# Side-chain substitutions in a nanobody designed against CsbD

The target was the general stress protein CsbD from Chryseobacterium, or possibly one domain of it: METNHNRPRIPFKITGDWKTQSKQLKEKFSVLTDWDLLFTEGKERELIEKVGNRLRKNREEVIDLLKYMNLSSI

The starting binder was a nanobody of 122 residues: QVQLQESGGGSVQAGGSLTLSCAASGYTFSTLIMGWFRQAPGKENEGVAAISARLGLTTYADSVKGRFTISRDNAKDTVYLRMNSLKPEDTAIYYCASLDVRDDSSNEYQYWGQGTQVTVSS

Computed backbone of the complex, before any changes:
């Protein structure tokens, strides 16, 4: 019986100014709510799931979107 | 490891057009967010345009909106920058850059081309 294991690592981390990035996301996708974009450090998986559910996008598409928005927010 | 090579630069009169290409190799292009940057002599490197990996989303610097168009052809592993209504102020070395959506923890462009010179004379 194995009890340990490689704990999942989240492949995506939110970096930079999330308040600004989340505002830009709401402007681009008005269907997103403040709840969809509520984020606590370390809970990237939950954020990705909420955004994906709202936008009808899979995980890779959501990560594409979030990285693209981060690169574009400057 | 991604390798990026720009082409299509050159000299053109103001008001003219050029199309830059950036060919990617050594990795899966369809998961790359792609961007174009430029650096004029004595100025900071600035973002010009960006395109998402698969979502068709594009963004442009205010100084080039309406004149430049970024596009990608995932079948040819190439991103393009079509530049219309060129101005002397567009003179710069243009670089393409990429970030793989699948790259853990990275939110910055990781791979850069060597650049191609664009010169716009009045």

Residues are numbered sequentially along each chain, not by an antibody scheme. In the starting complex, the nanobody lay against a helical stretch of the target running from Glu60 to Ser72. Its second complementarity-determining region (CDR2) met the target's Glu60, Glu61, Asp64, Leu65 and Tyr68. CDR3 covered the target's Ile63, Lys67 and Leu71 and reached a loop bearing Lys13 and Thr15, while Ile33 of CDR1 rested on the helix.

Every structure and binding outcome described here was computed, and none was measured. Each candidate carried one substitution and was compared with the current lead, initially the starting nanobody.

## 1. Isoleucine in place of Ala50

The binder's Ala50, in CDR2, only grazed the target's Tyr68 and Ser72. Isoleucine brought a predicted gain, and this candidate became the current lead. The new side chain packed against both residues and the target's Leu71, while the binder's Thr59 added a hydrogen bond to that tyrosine. The larger aliphatic group probably filled space that a methyl had left open.

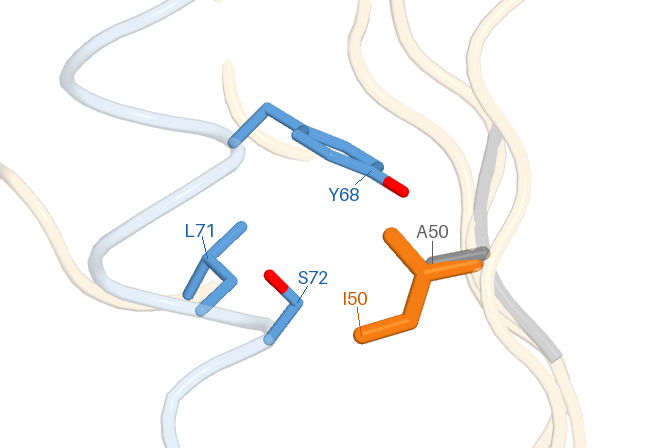
Isoleucine (new, orange) in place of the binder's Ala50 (old, gray), with the target's Tyr68, Leu71 and Ser72 in blue. Here and below, any dashes link polar atoms that lie close in one sampled model; some don't hold up in repeat predictions, and the text doesn't count them.

## 2. Phenylalanine in place of Ile51

Ile51, next along CDR2, made only marginal contact with the target's Tyr68. The result was a large predicted loss. Phenylalanine engaged the tyrosine no better, and the binder's Ala53 and Arg54 lost their backbone hydrogen bonds to the target's Asp64, although the arginine formed a salt bridge with it. Position 51 usually faces into the nanobody fold, so the ring may have distorted CDR2 from within.

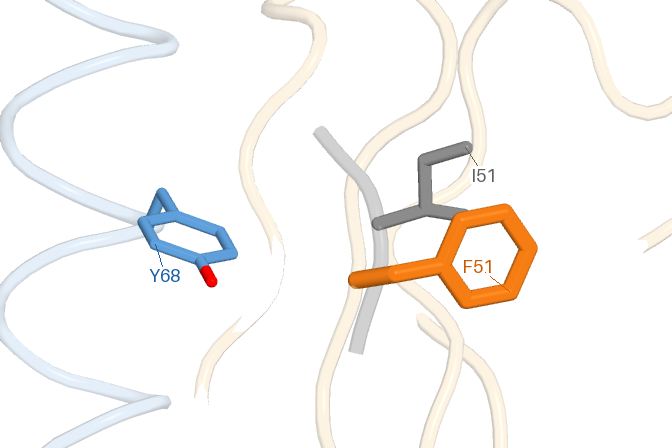
Phenylalanine in place of the binder's Ile51, with the target's Tyr68.

## 3. Phenylalanine in place of Leu55

In CDR2, Leu55 lay against the target's Glu61, Asp64 and Leu65. This candidate suffered a large predicted loss. The ring touched the target's Lys57, Glu61 and Leu65, but backbone hydrogen bonds from the binder's Ala53 to the target's Asp64 and from the binder's Asp100 to the target's Lys67 disappeared. A rigid ring may have been too bulky to let the loops settle on the helix.

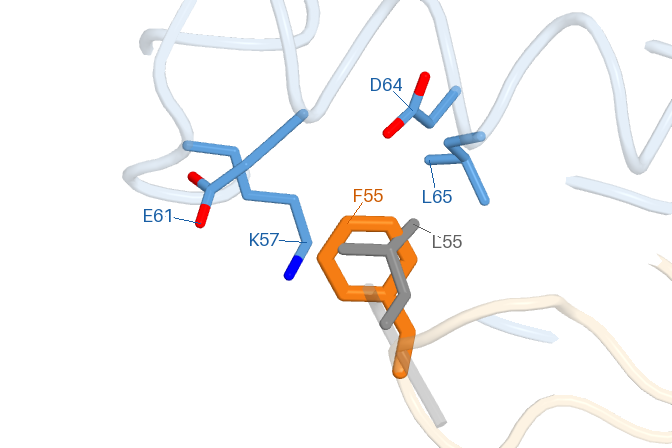
Phenylalanine in place of the binder's Leu55, with the target's Lys57, Glu61, Asp64 and Leu65.

## 4. Leucine in place of Asn107

Asn107, in CDR3, hydrogen-bonded to the target's Thr15 and to the backbone of its Lys13. A predicted loss followed the substitution. Leucine, similar in size but unable to form side-chain hydrogen bonds, leaned instead on the target's Lys67 and Asn70. That packing apparently did not replace the polar attachment to the target's loop.

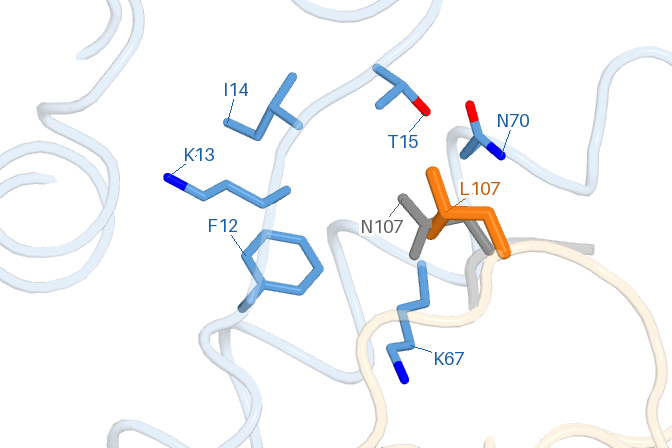
Leucine in place of the binder's Asn107, with the target's Phe12 to Thr15, Lys67 and Asn70.

## 5. Serine in place of Tyr109

The ring of Tyr109, late in CDR3, rested on the target's Leu71. With serine, the predicted loss was large. The small side chain found no lasting contact, the nanobody shifted on the target, and the binder's Ser106 and Asn107 lost hydrogen bonds to the target's Lys67 and Thr15, respectively. The ring had probably helped to fix the orientation of the whole binder.

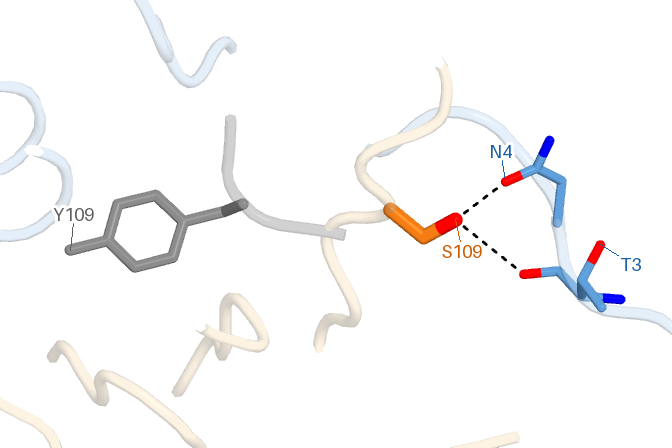
Serine in place of the binder's Tyr109, with the old binder laid onto the new pose and the target's Thr3 and Asn4 drawn.

## 6. Isoleucine in place of Leu99

Near the start of CDR3, Leu99 packed against the target's Lys67 and Leu71. Its isomer gave a predicted loss. Isoleucine scarcely reached either residue, and the binder's Val101 lost its backbone hydrogen bond to that lysine, despite a new salt bridge between the binder's Asp104 and the target's Arg9. Branching closer to the backbone probably put the bulk in the wrong place.

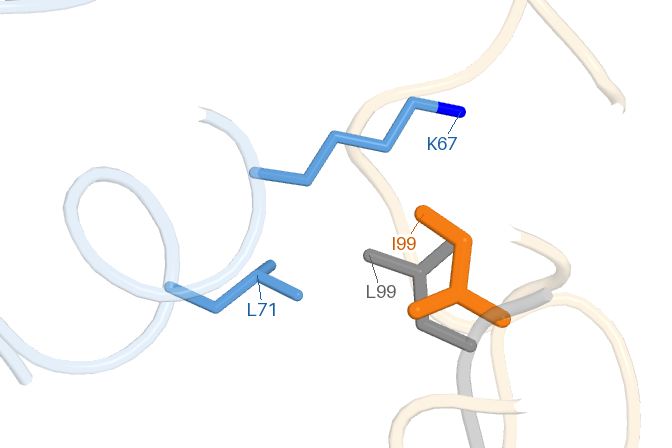
Isoleucine in place of the binder's Leu99, with the target's Lys67 and Leu71.

## 7. Glutamate in place of Leu55

This substitution put a negative charge where the binder's Leu55 met the target's Glu61, Asp64 and Leu65. It produced a large predicted loss. Glutamate formed a salt bridge with the target's Lys57, but also sat close to the acidic Glu61 and Asp64, and CDR3 gave up contacts with the target's Ile63 and Lys67. Repulsion and the loss of nonpolar packing likely outweighed the ion pair.

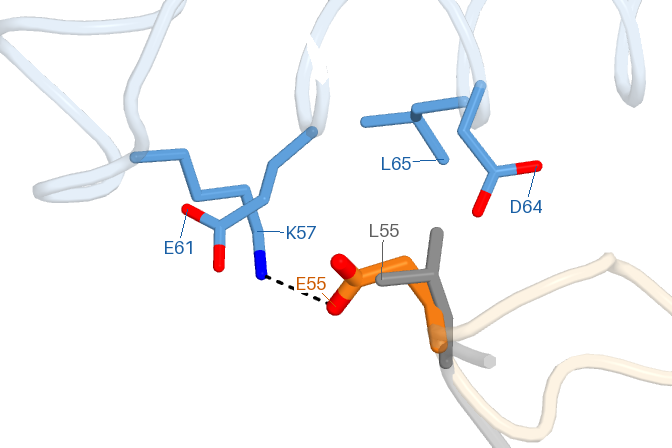
Glutamate in place of the binder's Leu55, with the target's Lys57, Glu61, Asp64 and Leu65.

## 8. Glutamate in place of Asn107

Here an acid replaced the binder's amide that linked the target's Lys13 backbone and Thr15. The outcome was a predicted loss. Glutamate packed on and hydrogen-bonded to the threonine but, like leucine, missed the backbone of the lysine. Asparagine may have suited this spot because its short side chain can both donate and accept hydrogen bonds.

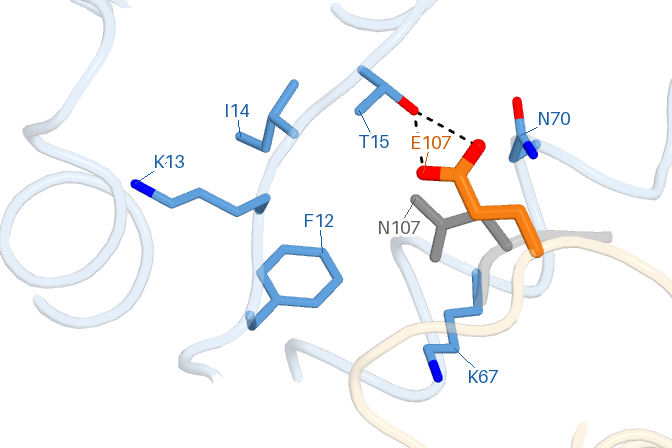
Glutamate in place of the binder's Asn107, with the target's Phe12 to Thr15, Lys67 and Asn70.

## 9. Tyrosine in place of Asp103

Asp103, in the middle of CDR3, used its backbone to hydrogen-bond to the target's Lys67. Tyrosine led to a predicted loss. That bond survived, but the binder's Asp100 and Val101 lost their own backbone bonds to the lysine, and the valine left the target's Ile63. The aspartate may have maintained the loop shape that placed several backbone groups around one target residue.

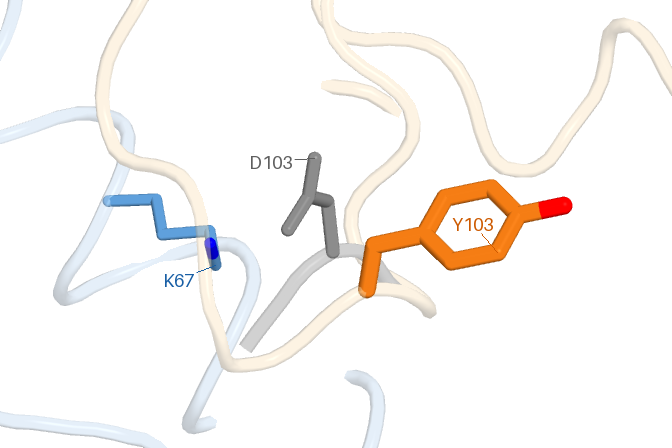
Tyrosine in place of the binder's Asp103, with the target's Lys67.

## 10. Phenylalanine in place of Tyr109

This candidate removed only the hydroxyl from the binder's Tyr109, whose ring lay on the target's Leu71. It registered a predicted gain and took over as the current lead, retaining Ile50. The ring stayed on the leucine, and the binder's Glu108 acquired a hydrogen bond to the target's Asn70, while Ile50 lost touch with the target's Ser72. Together with the serine result, this suggested that the position needed nonpolar bulk and had little use for a hydroxyl.

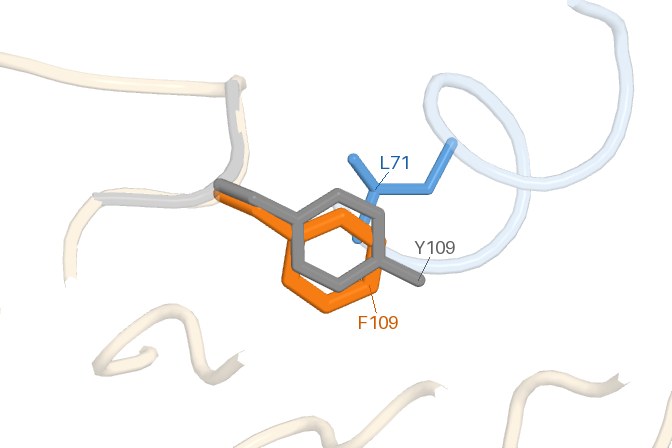
Phenylalanine in place of the binder's Tyr109, with the target's Leu71.

## 11. Proline in place of Ser105

Ser105, in CDR3, had no consistent contact with the target. Proline nevertheless caused a large predicted loss. It touched the target's Ile10, but the binder's Asp100 and Asp103 lost their backbone bonds to the target's Lys67, with a new one forming from the binder's Asp104. Proline restricts backbone rotation and lacks an amide hydrogen, so it probably reshaped the loop.

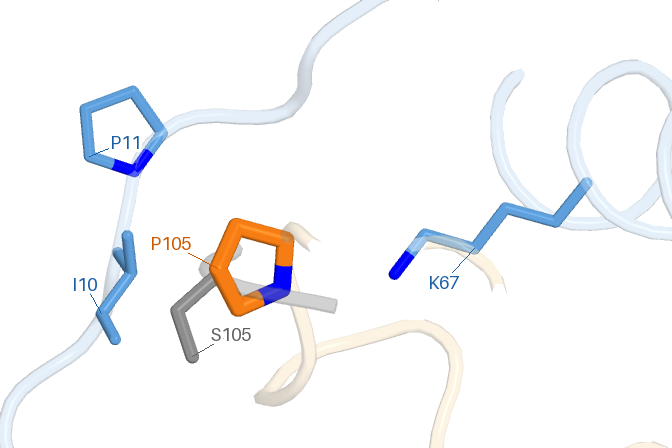
Proline in place of the binder's Ser105, with the old binder laid onto the new pose and the target's Ile10, Pro11 and Lys67 drawn.

## 12. Tyrosine in place of Arg102

Arg102 of CDR3 lay against the target's Glu60. Exchanging it for tyrosine gave a predicted loss. The ring kept that contact, while the bond between the binder's Glu108 and the target's Asn70 disappeared. Removing a positive charge near an acidic surface may have contributed, though the contacts did not settle the cause.

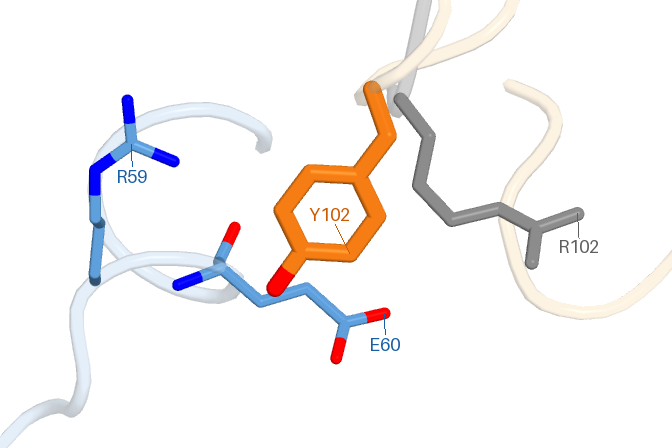
Tyrosine in place of the binder's Arg102, with the target's Arg59 and Glu60.

## 13. Leucine in place of Asp104

In the current lead, Asp104 of CDR3 touched the target's Pro11. Leucine yielded a predicted gain and was carried forward with Ile50 and Phe109. It kept the proline contact and also packed against the target's Phe12 and Ile63. These residues formed a nonpolar patch between loop and helix, which probably suited a hydrocarbon better than a carboxylate that is costly to strip of water.

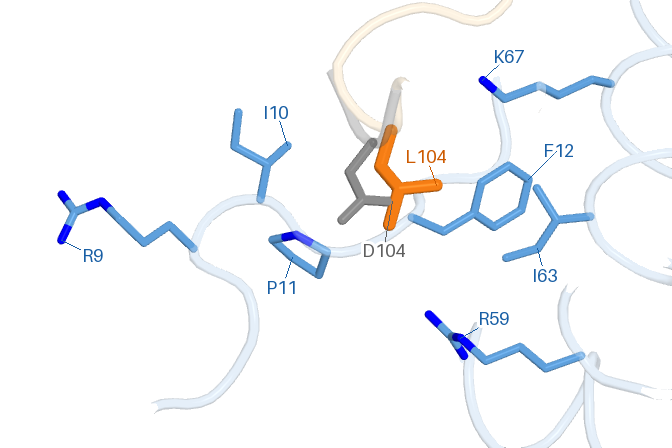
Leucine in place of the binder's Asp104, with the target's Arg9 to Phe12, Arg59, Ile63 and Lys67.

## 14. Serine in place of Ala53

The backbone of Ala53, in CDR2, hydrogen-bonded to the target's Asp64. Adding a hydroxyl resulted in a large predicted loss. Serine bonded to the aspartate through its side chain instead, the binder's Leu55 lost contact with the target's Lys57 and Glu61, and the binder's Asp100 lost its bond to the target's Lys67. The hydroxyl may have competed with the backbone and displaced CDR2.

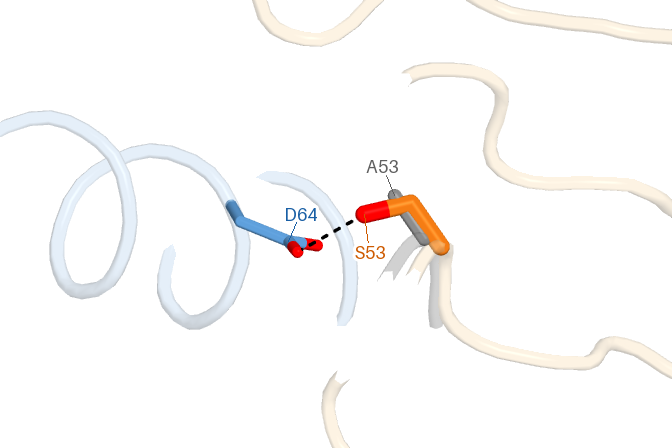
Serine in place of the binder's Ala53, with the target's Asp64.

## 15. Tyrosine in place of Leu55

By this stage, the binder's Leu55 touched the target's Lys57 as well as Glu61, Asp64 and Leu65. Tyrosine incurred a large predicted loss. It packed on three of these and hydrogen-bonded to the backbone of Glu61, but the binder's Ala53, Arg54 and Asp100 all lost backbone bonds to the helix. The ring seemed to fit only at its neighbours' expense.

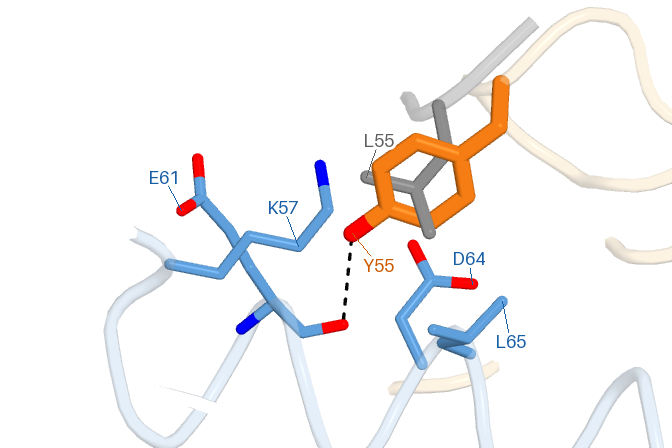
Tyrosine in place of the binder's Leu55, with the target's Lys57, Glu61, Asp64 and Leu65.

## 16. Phenylalanine in place of Leu55 with Phe109 and Leu104 present

Phenylalanine again replaced the binder's Leu55, which rested on the same four target residues. A large predicted loss recurred. The ring touched all four, yet the three backbone bonds lost with tyrosine were lost here too. This pointed to aromatic bulk, with or without a hydroxyl, as the likely difficulty.

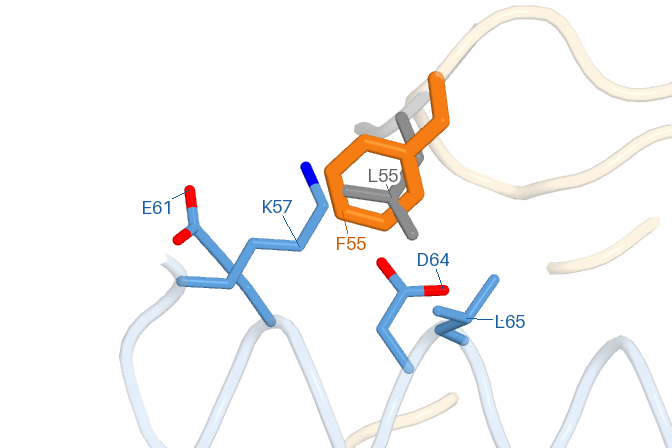
Phenylalanine in place of the binder's Leu55, with the target's Lys57, Glu61, Asp64 and Leu65.

## 17. Lysine in place of Arg102

The binder's Arg102 now both packed on the target's Glu60 and formed a salt bridge with it. Lysine left predicted binding essentially unchanged, and the current lead was kept. It hardly touched the glutamate, so the direct salt bridge appeared dispensable. Given the tyrosine result, a flexible, positively charged side chain may have been sufficient.

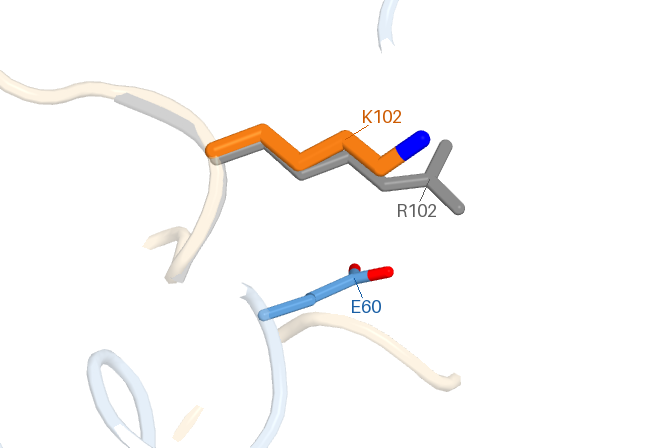
Lysine in place of the binder's Arg102, with the target's Glu60.

## The final design and the preferences of the site

Candidate 13 was the best design, combining Ile50, Leu104 and Phe109 for a large predicted gain over the start, with a confidently modelled interface.

Its sequence was: QVQLQESGGGSVQAGGSLTLSCAASGYTFSTLIMGWFRQAPGKENEGVAIISARLGLTTYADSVKGRFTISRDNAKDTVYLRMNSLKPEDTAIYYCASLDVRDLSSNEFQYWGQGTQVTVSS

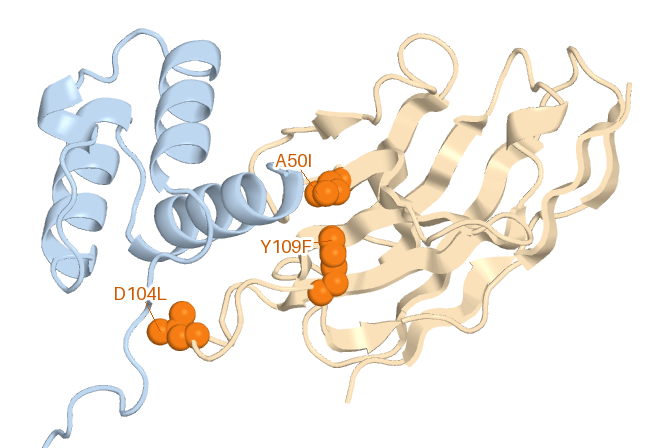
The whole final complex, with the target in pale blue, the binder in pale orange and the side chains that differ from the start as orange spheres.

The predictions favored nonpolar side chains of the appropriate shape on the target's hydrophobic patches. The target's Tyr68 and Leu71 were best served by isoleucine at binder position 50, with leucine at 99 and phenylalanine at 109 also covering Leu71. The target's Pro11, Phe12 and Ile63 suited leucine at binder position 104, and the surface around its Leu65 suited leucine at 55.

The favored polar contacts depended largely on loop geometry. The backbone of the binder's Ala53 and Arg54 held the target's Asp64, and the CDR3 backbone surrounded its Lys67. Asparagine was preferred at binder position 107, facing the target's Lys13 and Thr15, and either arginine or lysine served at 102, near its Glu60.

Within the binder, the predictions disfavored aromatic rings at 51, 55, 102 and 103, an acid at 55, serine at 53 or 109, isoleucine at 99, proline at 105, and leucine or glutamate at 107. New side-chain contacts did not make up the predicted loss in candidates that gave up backbone hydrogen bonds to the target's Asp64 or Lys67.